# Side-chain replacements in a minibinder against an antibiotic biosynthesis monooxygenase

## The starting design

The starting design was a 69-residue minibinder that laid two helices against a loop-rich surface of an antibiotic biosynthesis monooxygenase from Rhodobacterales. All structures and binding effects described here were computed, not measured.

Target sequence: MKYDADPASIVCLSGELLCSCTDDVAVIKDSLPEHIRLTLDEPGCLSFKVWQTDDALVWRVEESFISSLAFSHHLQRTRASAWWAATEAIPRNYRITGLETSE

Starting binder sequence: SEEEIKEEILYILVVIIYKLFLAILAVDEARDIVEESGGSKKVVEELDRISKELKRIKRRVFQIYQLVQ

Here is the predicted structure of the unmutated complex.
């Protein structure tokens, strides 16, 4: 190839945040704008979308990162963030593609 | 063929994204060095602005990638 790149390394995450009550929804609404801003500021972030569905308790998540390393950096920053502190108890149902495995 | 052209375009778009990613890392490193060494606040501000602009361009290129897919 003329260039040094590997499209197969892009990591995509999709899924849902599953609120149990309207208090969970309020916490997401309060915490989400800063989490989006910080995530879009990550060098490796290609896309990051989180929105409330027609079911007010269900939120969709769609994310893409340039590499597994970039995704790992995102997870580390997320787990140390005010977003995680506020929302960690809200169940997540995520599917991930593009992660490299050692096996 | 149309499929071969599409695959070549998608590959080139990923190359652009990757080069933008590397440029952002370099700009951010330069910004950090200037700031930590007590350098010009204006230089730090301009490097920060450049980093943010490159990030926006990178995401825009990814939007194009998704449209081609």
């Amino acid at each position: 190839m003329k260039y040094d790149a590997d499209p197969a390394s892009i990591v995509c995450l999709s899924g849902e945040l599953l609120c149990s009550c309207t208090d969970d929804v309020a916490v997401i609404k309060d915490s989400l704008p800063e989490h989006i801003r910080l995530t879009l500021d990550e060098p490796g972030c290609l896309s990051f979308k989180v929105w409330q569905t027609d079911d007010a308790l269900v939120w969709r998540v769609e994310e893409s990162f340039i590499s597994s390393l970039a995704f790992s950096h995102h997870l580390q920053r997320t787990r140390a963030s005010a977003w995680w502190a506020a929302t960690e108890a809200i169940p997540r149902n995520y599917r991930i593609t593009g992660l490299e495995t050692s096996e | 063929s149309e499929e071969e052209i599409k695959e070549e375009i998608l590959y080139i778009l990923v190359v652009i994204i990757y080069k933008l990613f590397l440029a952002i890392l370099a700009v951010d490193e330069a910004r950090d060095i200037v700031e930590e060494s007590g350098g010009s606040k204006k230089v730090v501000e301009e490097l920060d602005r450049i980093s943010k602009e490159l990030k926006r361009i990178k995401r825009r290129v990814f939007q194009i990638y998704q449209l081609v897919q």

On binder helix 1, Y11, V14 and V15 met the target's N-terminal segment, while I17, F21, I24 and L25 covered a patch formed by target P43, G44, L46 and I66. On helix 2, K52 and K55 made salt bridges with target D41, K58 and R59 hydrogen-bonded to the neighbouring backbone, and F62 rested on target strand residues L46, S47 and S64.

Each design was made from, and compared with, the best so far, called the incumbent. Residues belong to the binder unless marked as the target's.

## Design 1: V15L, F21M, K55R

Together, V15L, F21M and K55R produced a large predicted loss. V15 had touched target Y3, F21 had covered target P43, G44 and I66, and K55 had paired with target D41. No reliable pose emerged, so the loss could not be assigned to any one replacement.

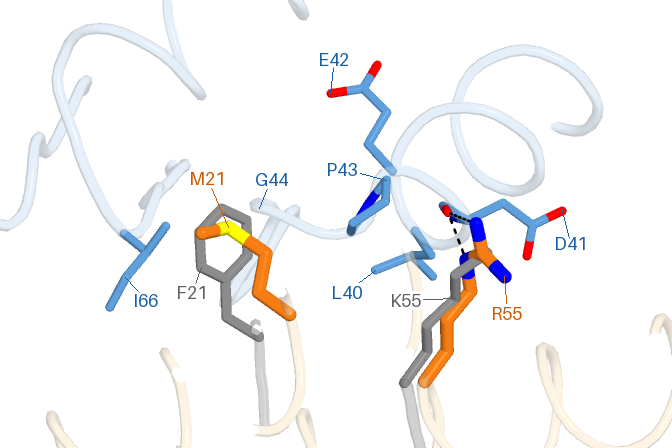
K55R and F21M near target D41, P43 and I66, with old side chains in gray, new ones in orange and target residues in blue. In every panel, a dashed line is a polar contact in that particular model; a bond that most other predictions lack is treated as absent in the text.

## Design 2: I24F, F62Y

Predicted affinity decreased sharply with I24F and F62Y, and the binder could not be placed with confidence. A bulkier ring against target P43, or an added hydroxyl beside target L46, might each have disturbed the packing.

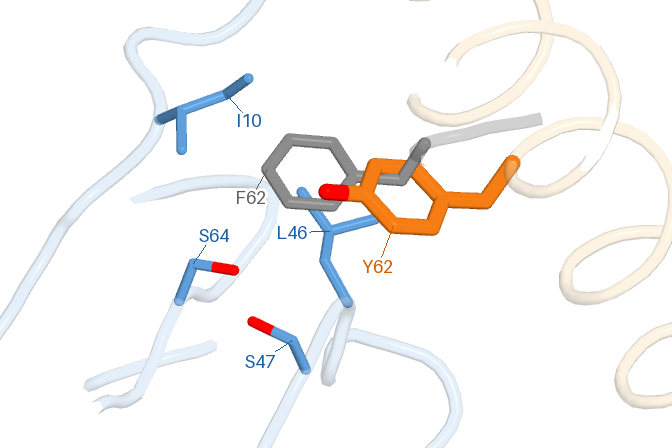
F62Y beside target L46, S47 and S64.

## Design 3: Y18Q, K19E, F62L

The combination of Y18Q, K19E and F62L was predicted to diminish binding greatly. Y18 and K19 had only grazed target I66 and Y3, respectively, whereas F62 had been well seated. This made F62L a plausible cause, although no dependable pose was available to check.

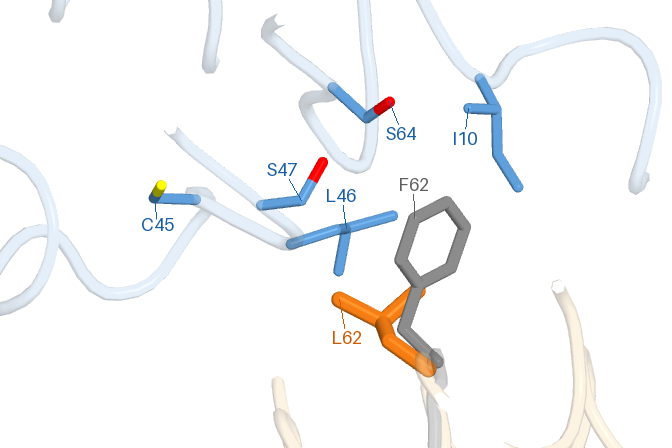
F62L, overlaid on the earlier pose, with target L46, S47 and S64.

## Design 4: I24Y

I24Y alone brought a large predicted loss. Tyrosine still lay on target P43, but the binder shifted. Y18 settled on target I66 and F21 reached target L69 and A70, while L25 left target P43 and both K52's salt bridge and K55's hydrogen bond to target D41 broke. As with phenylalanine, an aromatic ring may have been too bulky here.

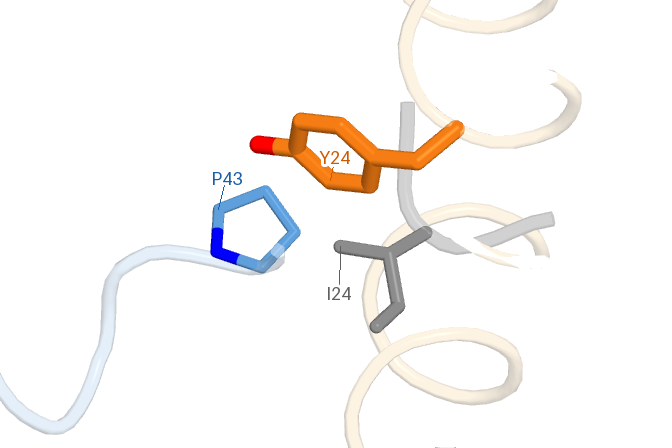
I24Y against target P43.

## Design 5: K58R

With K58R, predicted affinity fell steeply. Lysine had hydrogen-bonded to the backbone of target E42, P43 and C45 and packed on target L46. Arginine kept the charge yet yielded no trustworthy pose, suggesting that its broad guanidinium group suited this loop poorly.

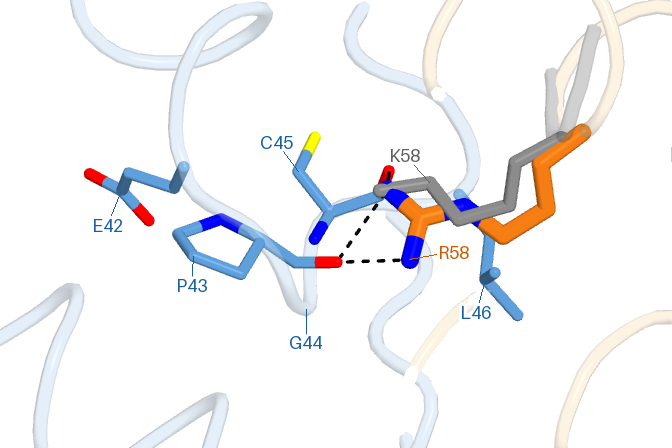
K58R beside the target segment from E42 to L46.

## Design 6: Y11G, V14K, V15L

Y11G, V14K and V15L gave a predicted gain. Glycine gave up the tyrosine's packing on target M1, Y3 and P7 and its hydrogen bond to the target Y3 backbone. K14 kept the contact with target P7, reached target I10 and hydrogen-bonded to the backbone of target A8, while L15 stayed on target Y3. Lysine's long, polar-tipped chain may have offset the lost ring, but the contributions were not separated. This design became the incumbent.

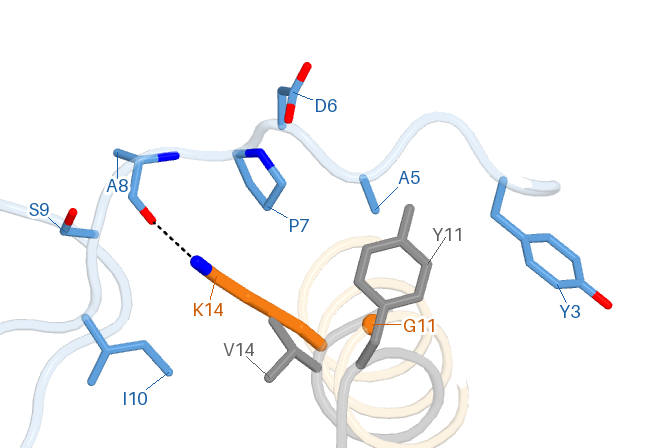
V14K and Y11G near target Y3, P7, A8 and I10.

## Design 7: G11P, R59Y, F62S

A large predicted loss followed G11P, R59Y and F62S, with no credible pose. Proline can disrupt a helix, tyrosine might not reproduce R59's hydrogen bond to the target L40 backbone, and serine offered little to cover target I10 and L46. Any of these could have been responsible.

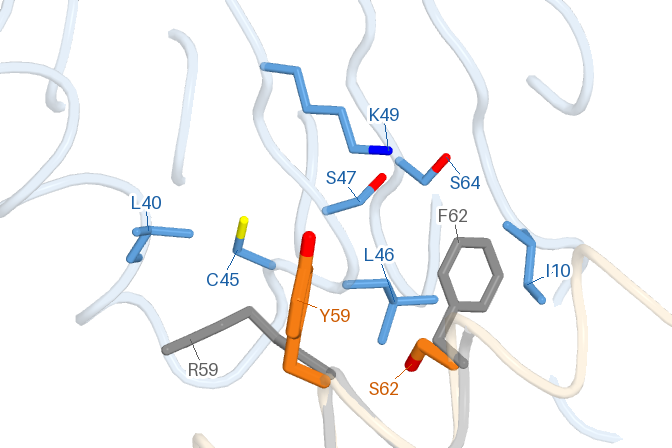
F62S and R59Y, overlaid on the earlier pose, near target I10, L40 and L46.

## Design 8: Y18L, R59E, Y65F

Y18L, R59E and Y65F were predicted to weaken binding severely, and left the pose uncertain. In the incumbent, Y18 packed on target P7 and I66, and Y65 on target I10. R59E was the most drastic chemical change, replacing a hydrogen-bond donor with a negative charge near the target's acidic D41 and E42, but it was not tested alone.

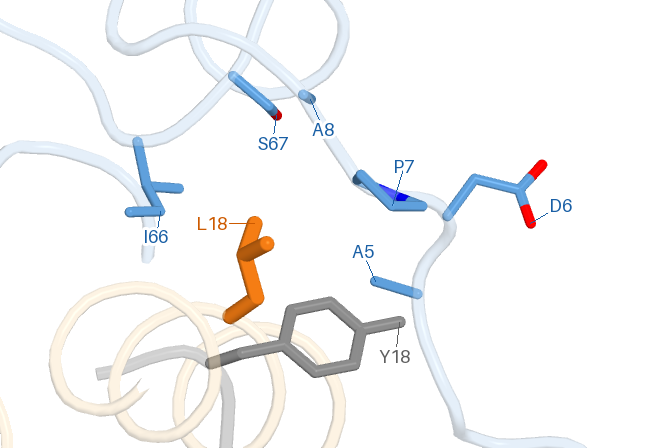
Y18L near target P7 and I66.

## Design 9: K14D, K55N, Y65F

Predicted affinity dropped far below the incumbent's with K14D, K55N and Y65F. No reliable complex was obtained. The lysines had hydrogen-bonded to the backbone of target A8 and D41, and their shorter replacements probably lacked the reach, with aspartate also lacking a donor.

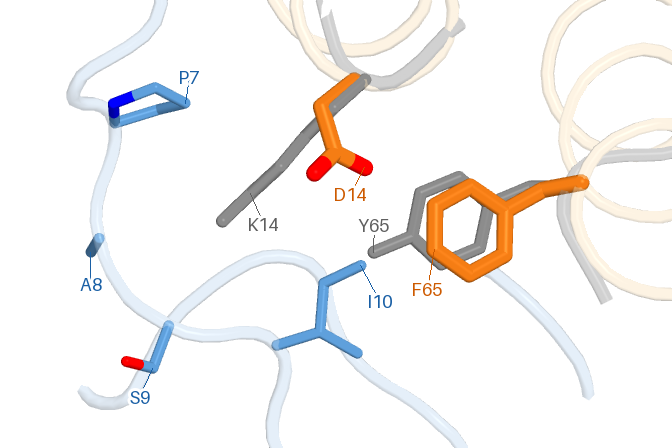
K14D and Y65F, overlaid on the earlier pose, beside target P7 to I10.

## Design 10: K14E, L15V

Pairing K14E with L15V caused a large predicted loss, again without a secure pose. Valine had already contacted target Y3 in the starting design, so suspicion fell on glutamate, which could not donate a hydrogen bond to target A8.

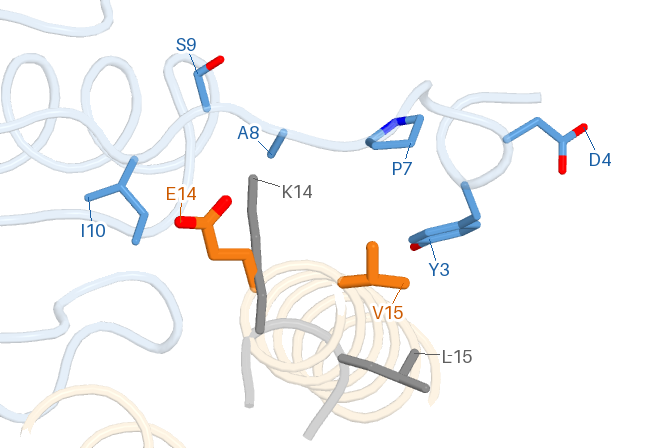
K14E and L15V near target Y3, P7, A8 and I10.

## Design 11: F62L

On its own, F62L was predicted to diminish binding. Phenylalanine had spanned target I10, L46, S47 and S64, but leucine touched only target L46. The binder moved, bringing Y18 onto target A8 and S67 and F21 onto target L69, while L25, K55 and K58 lost packing contacts. The broad ring apparently helped to fix the pose.

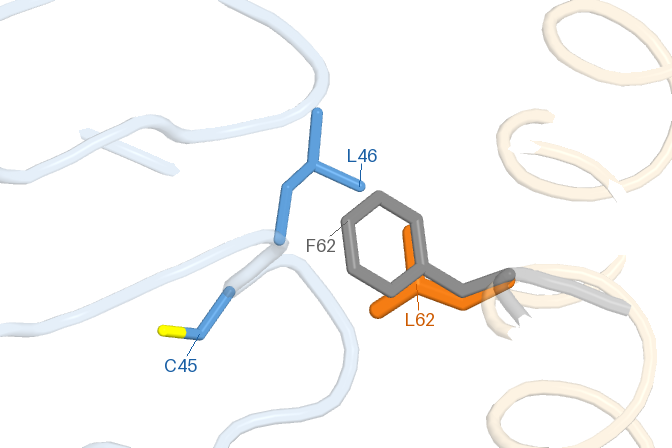
F62L near target C45 and L46, with the old binder overlaid on the new pose.

## Design 12: L15V, K19Y

Predicted affinity increased with L15V and K19Y. V15 touched target A5 and P7 as well as target Y3. Where K19 had made no lasting contact, Y19 packed on target A5, as did Y18 now. Helix 1 thus seemed to cover the target's N-terminal loop more fully, though neither replacement could be credited alone. Both passed into the new incumbent.

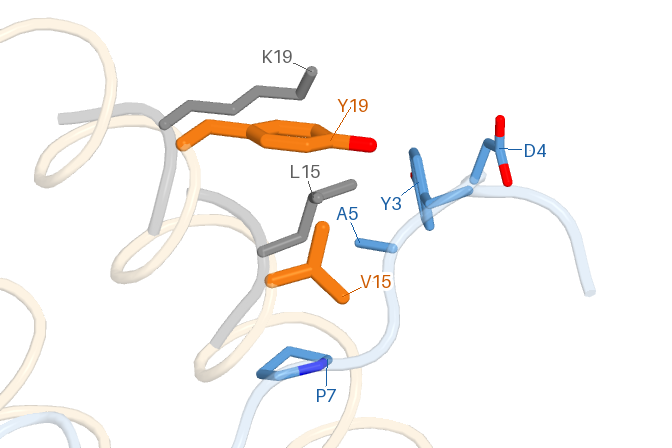
L15V and K19Y with target Y3, D4, A5 and P7.

## Design 13: K58R

In this background, K58R led to a large predicted loss. Arginine retained lysine's hydrogen bonds to the backbone of target P43 and C45 and its packing on target L46. However, K55 left target P43, and R59 lost both its hydrogen bond and its packing with target L40. The larger head group may have displaced its neighbours.

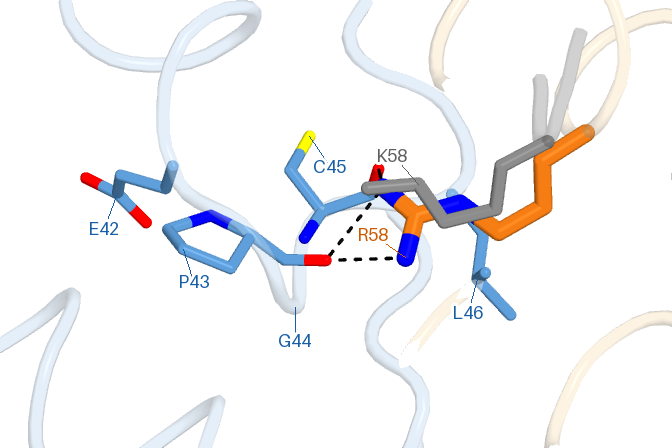
K58R with target P43, C45 and L46.

## Design 14: I12F, K58L, R59T

I12F, K58L and R59T lowered predicted affinity drastically and gave no convincing pose. I12 had packed on target Y3. The other replacements removed both long donors facing the backbone around target L40 to C45, which may have left that stretch unpartnered.

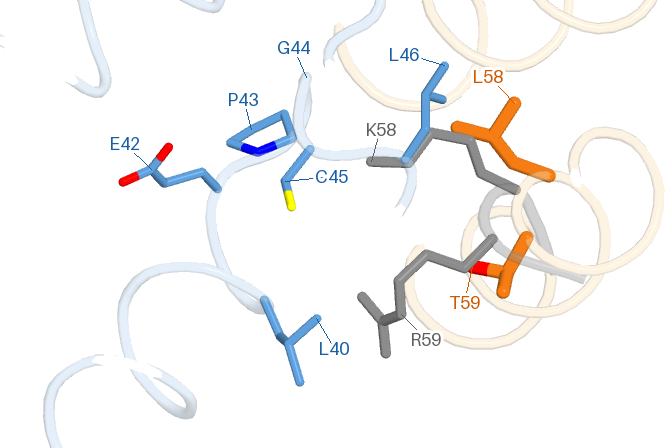
K58L and R59T near target L40, P43, C45 and L46.

## Design 15: K58M

The single replacement K58M was predicted to boost binding. Methionine kept the packing on target L46 but gave up lysine's backbone hydrogen bonds, and R59 gained bonds to the backbone of target E42 and C45. A slender, neutral chain plausibly let R59 reach a loop that lysine or arginine at position 58 had occupied. The gain came although K55 lost its salt bridge with target D41 and its packing on target D41 and P43. M58 was carried forward.

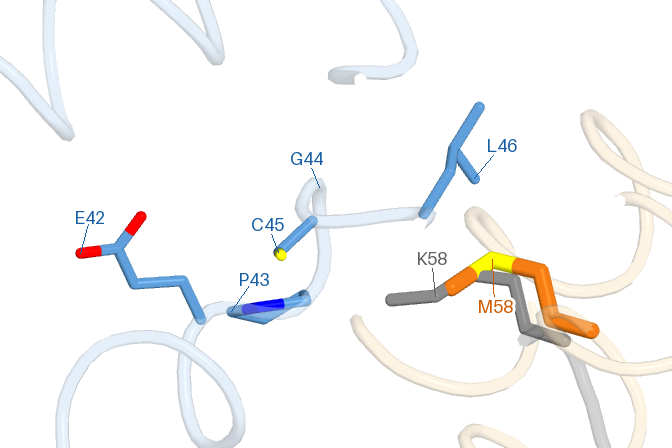
K58M beside target E42, P43, C45 and L46.

## Design 16: Y18K, Y19Q, K55L

Y18K, Y19Q and K55L resulted in a predicted loss. K18 exchanged packing on target A5 and P7 for target D6 and I66, and hydrogen-bonded to the backbone of target A8 and I66. Q19 lost the tyrosine's packing on target A5 and its bond to the target D4 backbone, while L55 traded a hydrogen bond to target D41 for packing on target P43. K14 also let go of target P7 and A8, and I24 of target P43. The new contacts evidently did not compensate, and the incumbent stood.

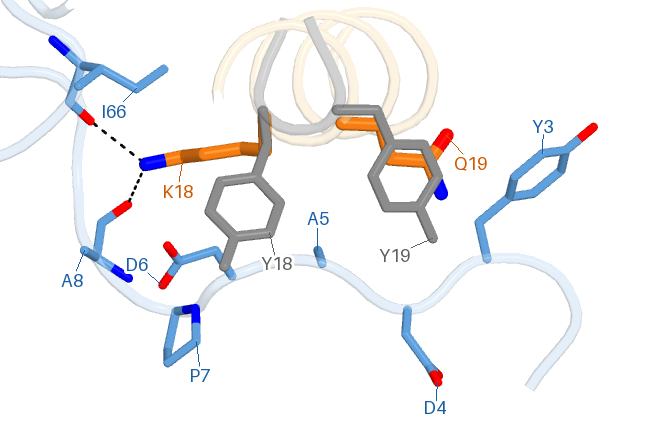
Y18K and Y19Q near target D4, A5, P7, A8 and I66.

## The final design

Design 15 was the best overall, with a confidently modelled interface and a large predicted gain over the start. It carried Y11G, V14K, K19Y and K58M, position 15 having returned to valine.

Final binder sequence: SEEEIKEEILGILKVIIYYLFLAILAVDEARDIVEESGGSKKVVEELDRISKELKRIMRRVFQIYQLVQ

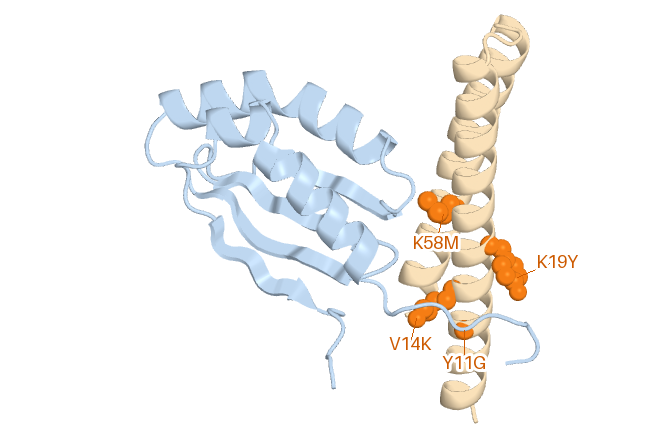
The final complex, with the target in pale blue, the binder in pale orange and side chains that differ from the start as orange spheres.

## What the target wants from a binder

Along the target's N-terminal loop, the predictions favored a long donor, K14, reaching the target A8 backbone, with V15, Y18 and Y19 packing over target Y3, A5 and P7. Tyrosine at position 11 was dispensable in that setting. Nonpolar I17, F21, I24 and L25 covered the patch around target P43, L46 and I66. On helix 2, the predictions favored slender, neutral M58 on target L46, R59 bonding to the backbone of target L40, E42 and C45, and the F62 ring spanning target I10 and the strands. K55 at the target D41 backbone and Y65 on target I10 completed the interface.

The clearest things to avoid, from single replacements, were tyrosine at position 24, arginine at 58 and leucine at 62. Acidic residues at 14 and replacements of R59 also fared badly in the predictions, though only in combination with other changes.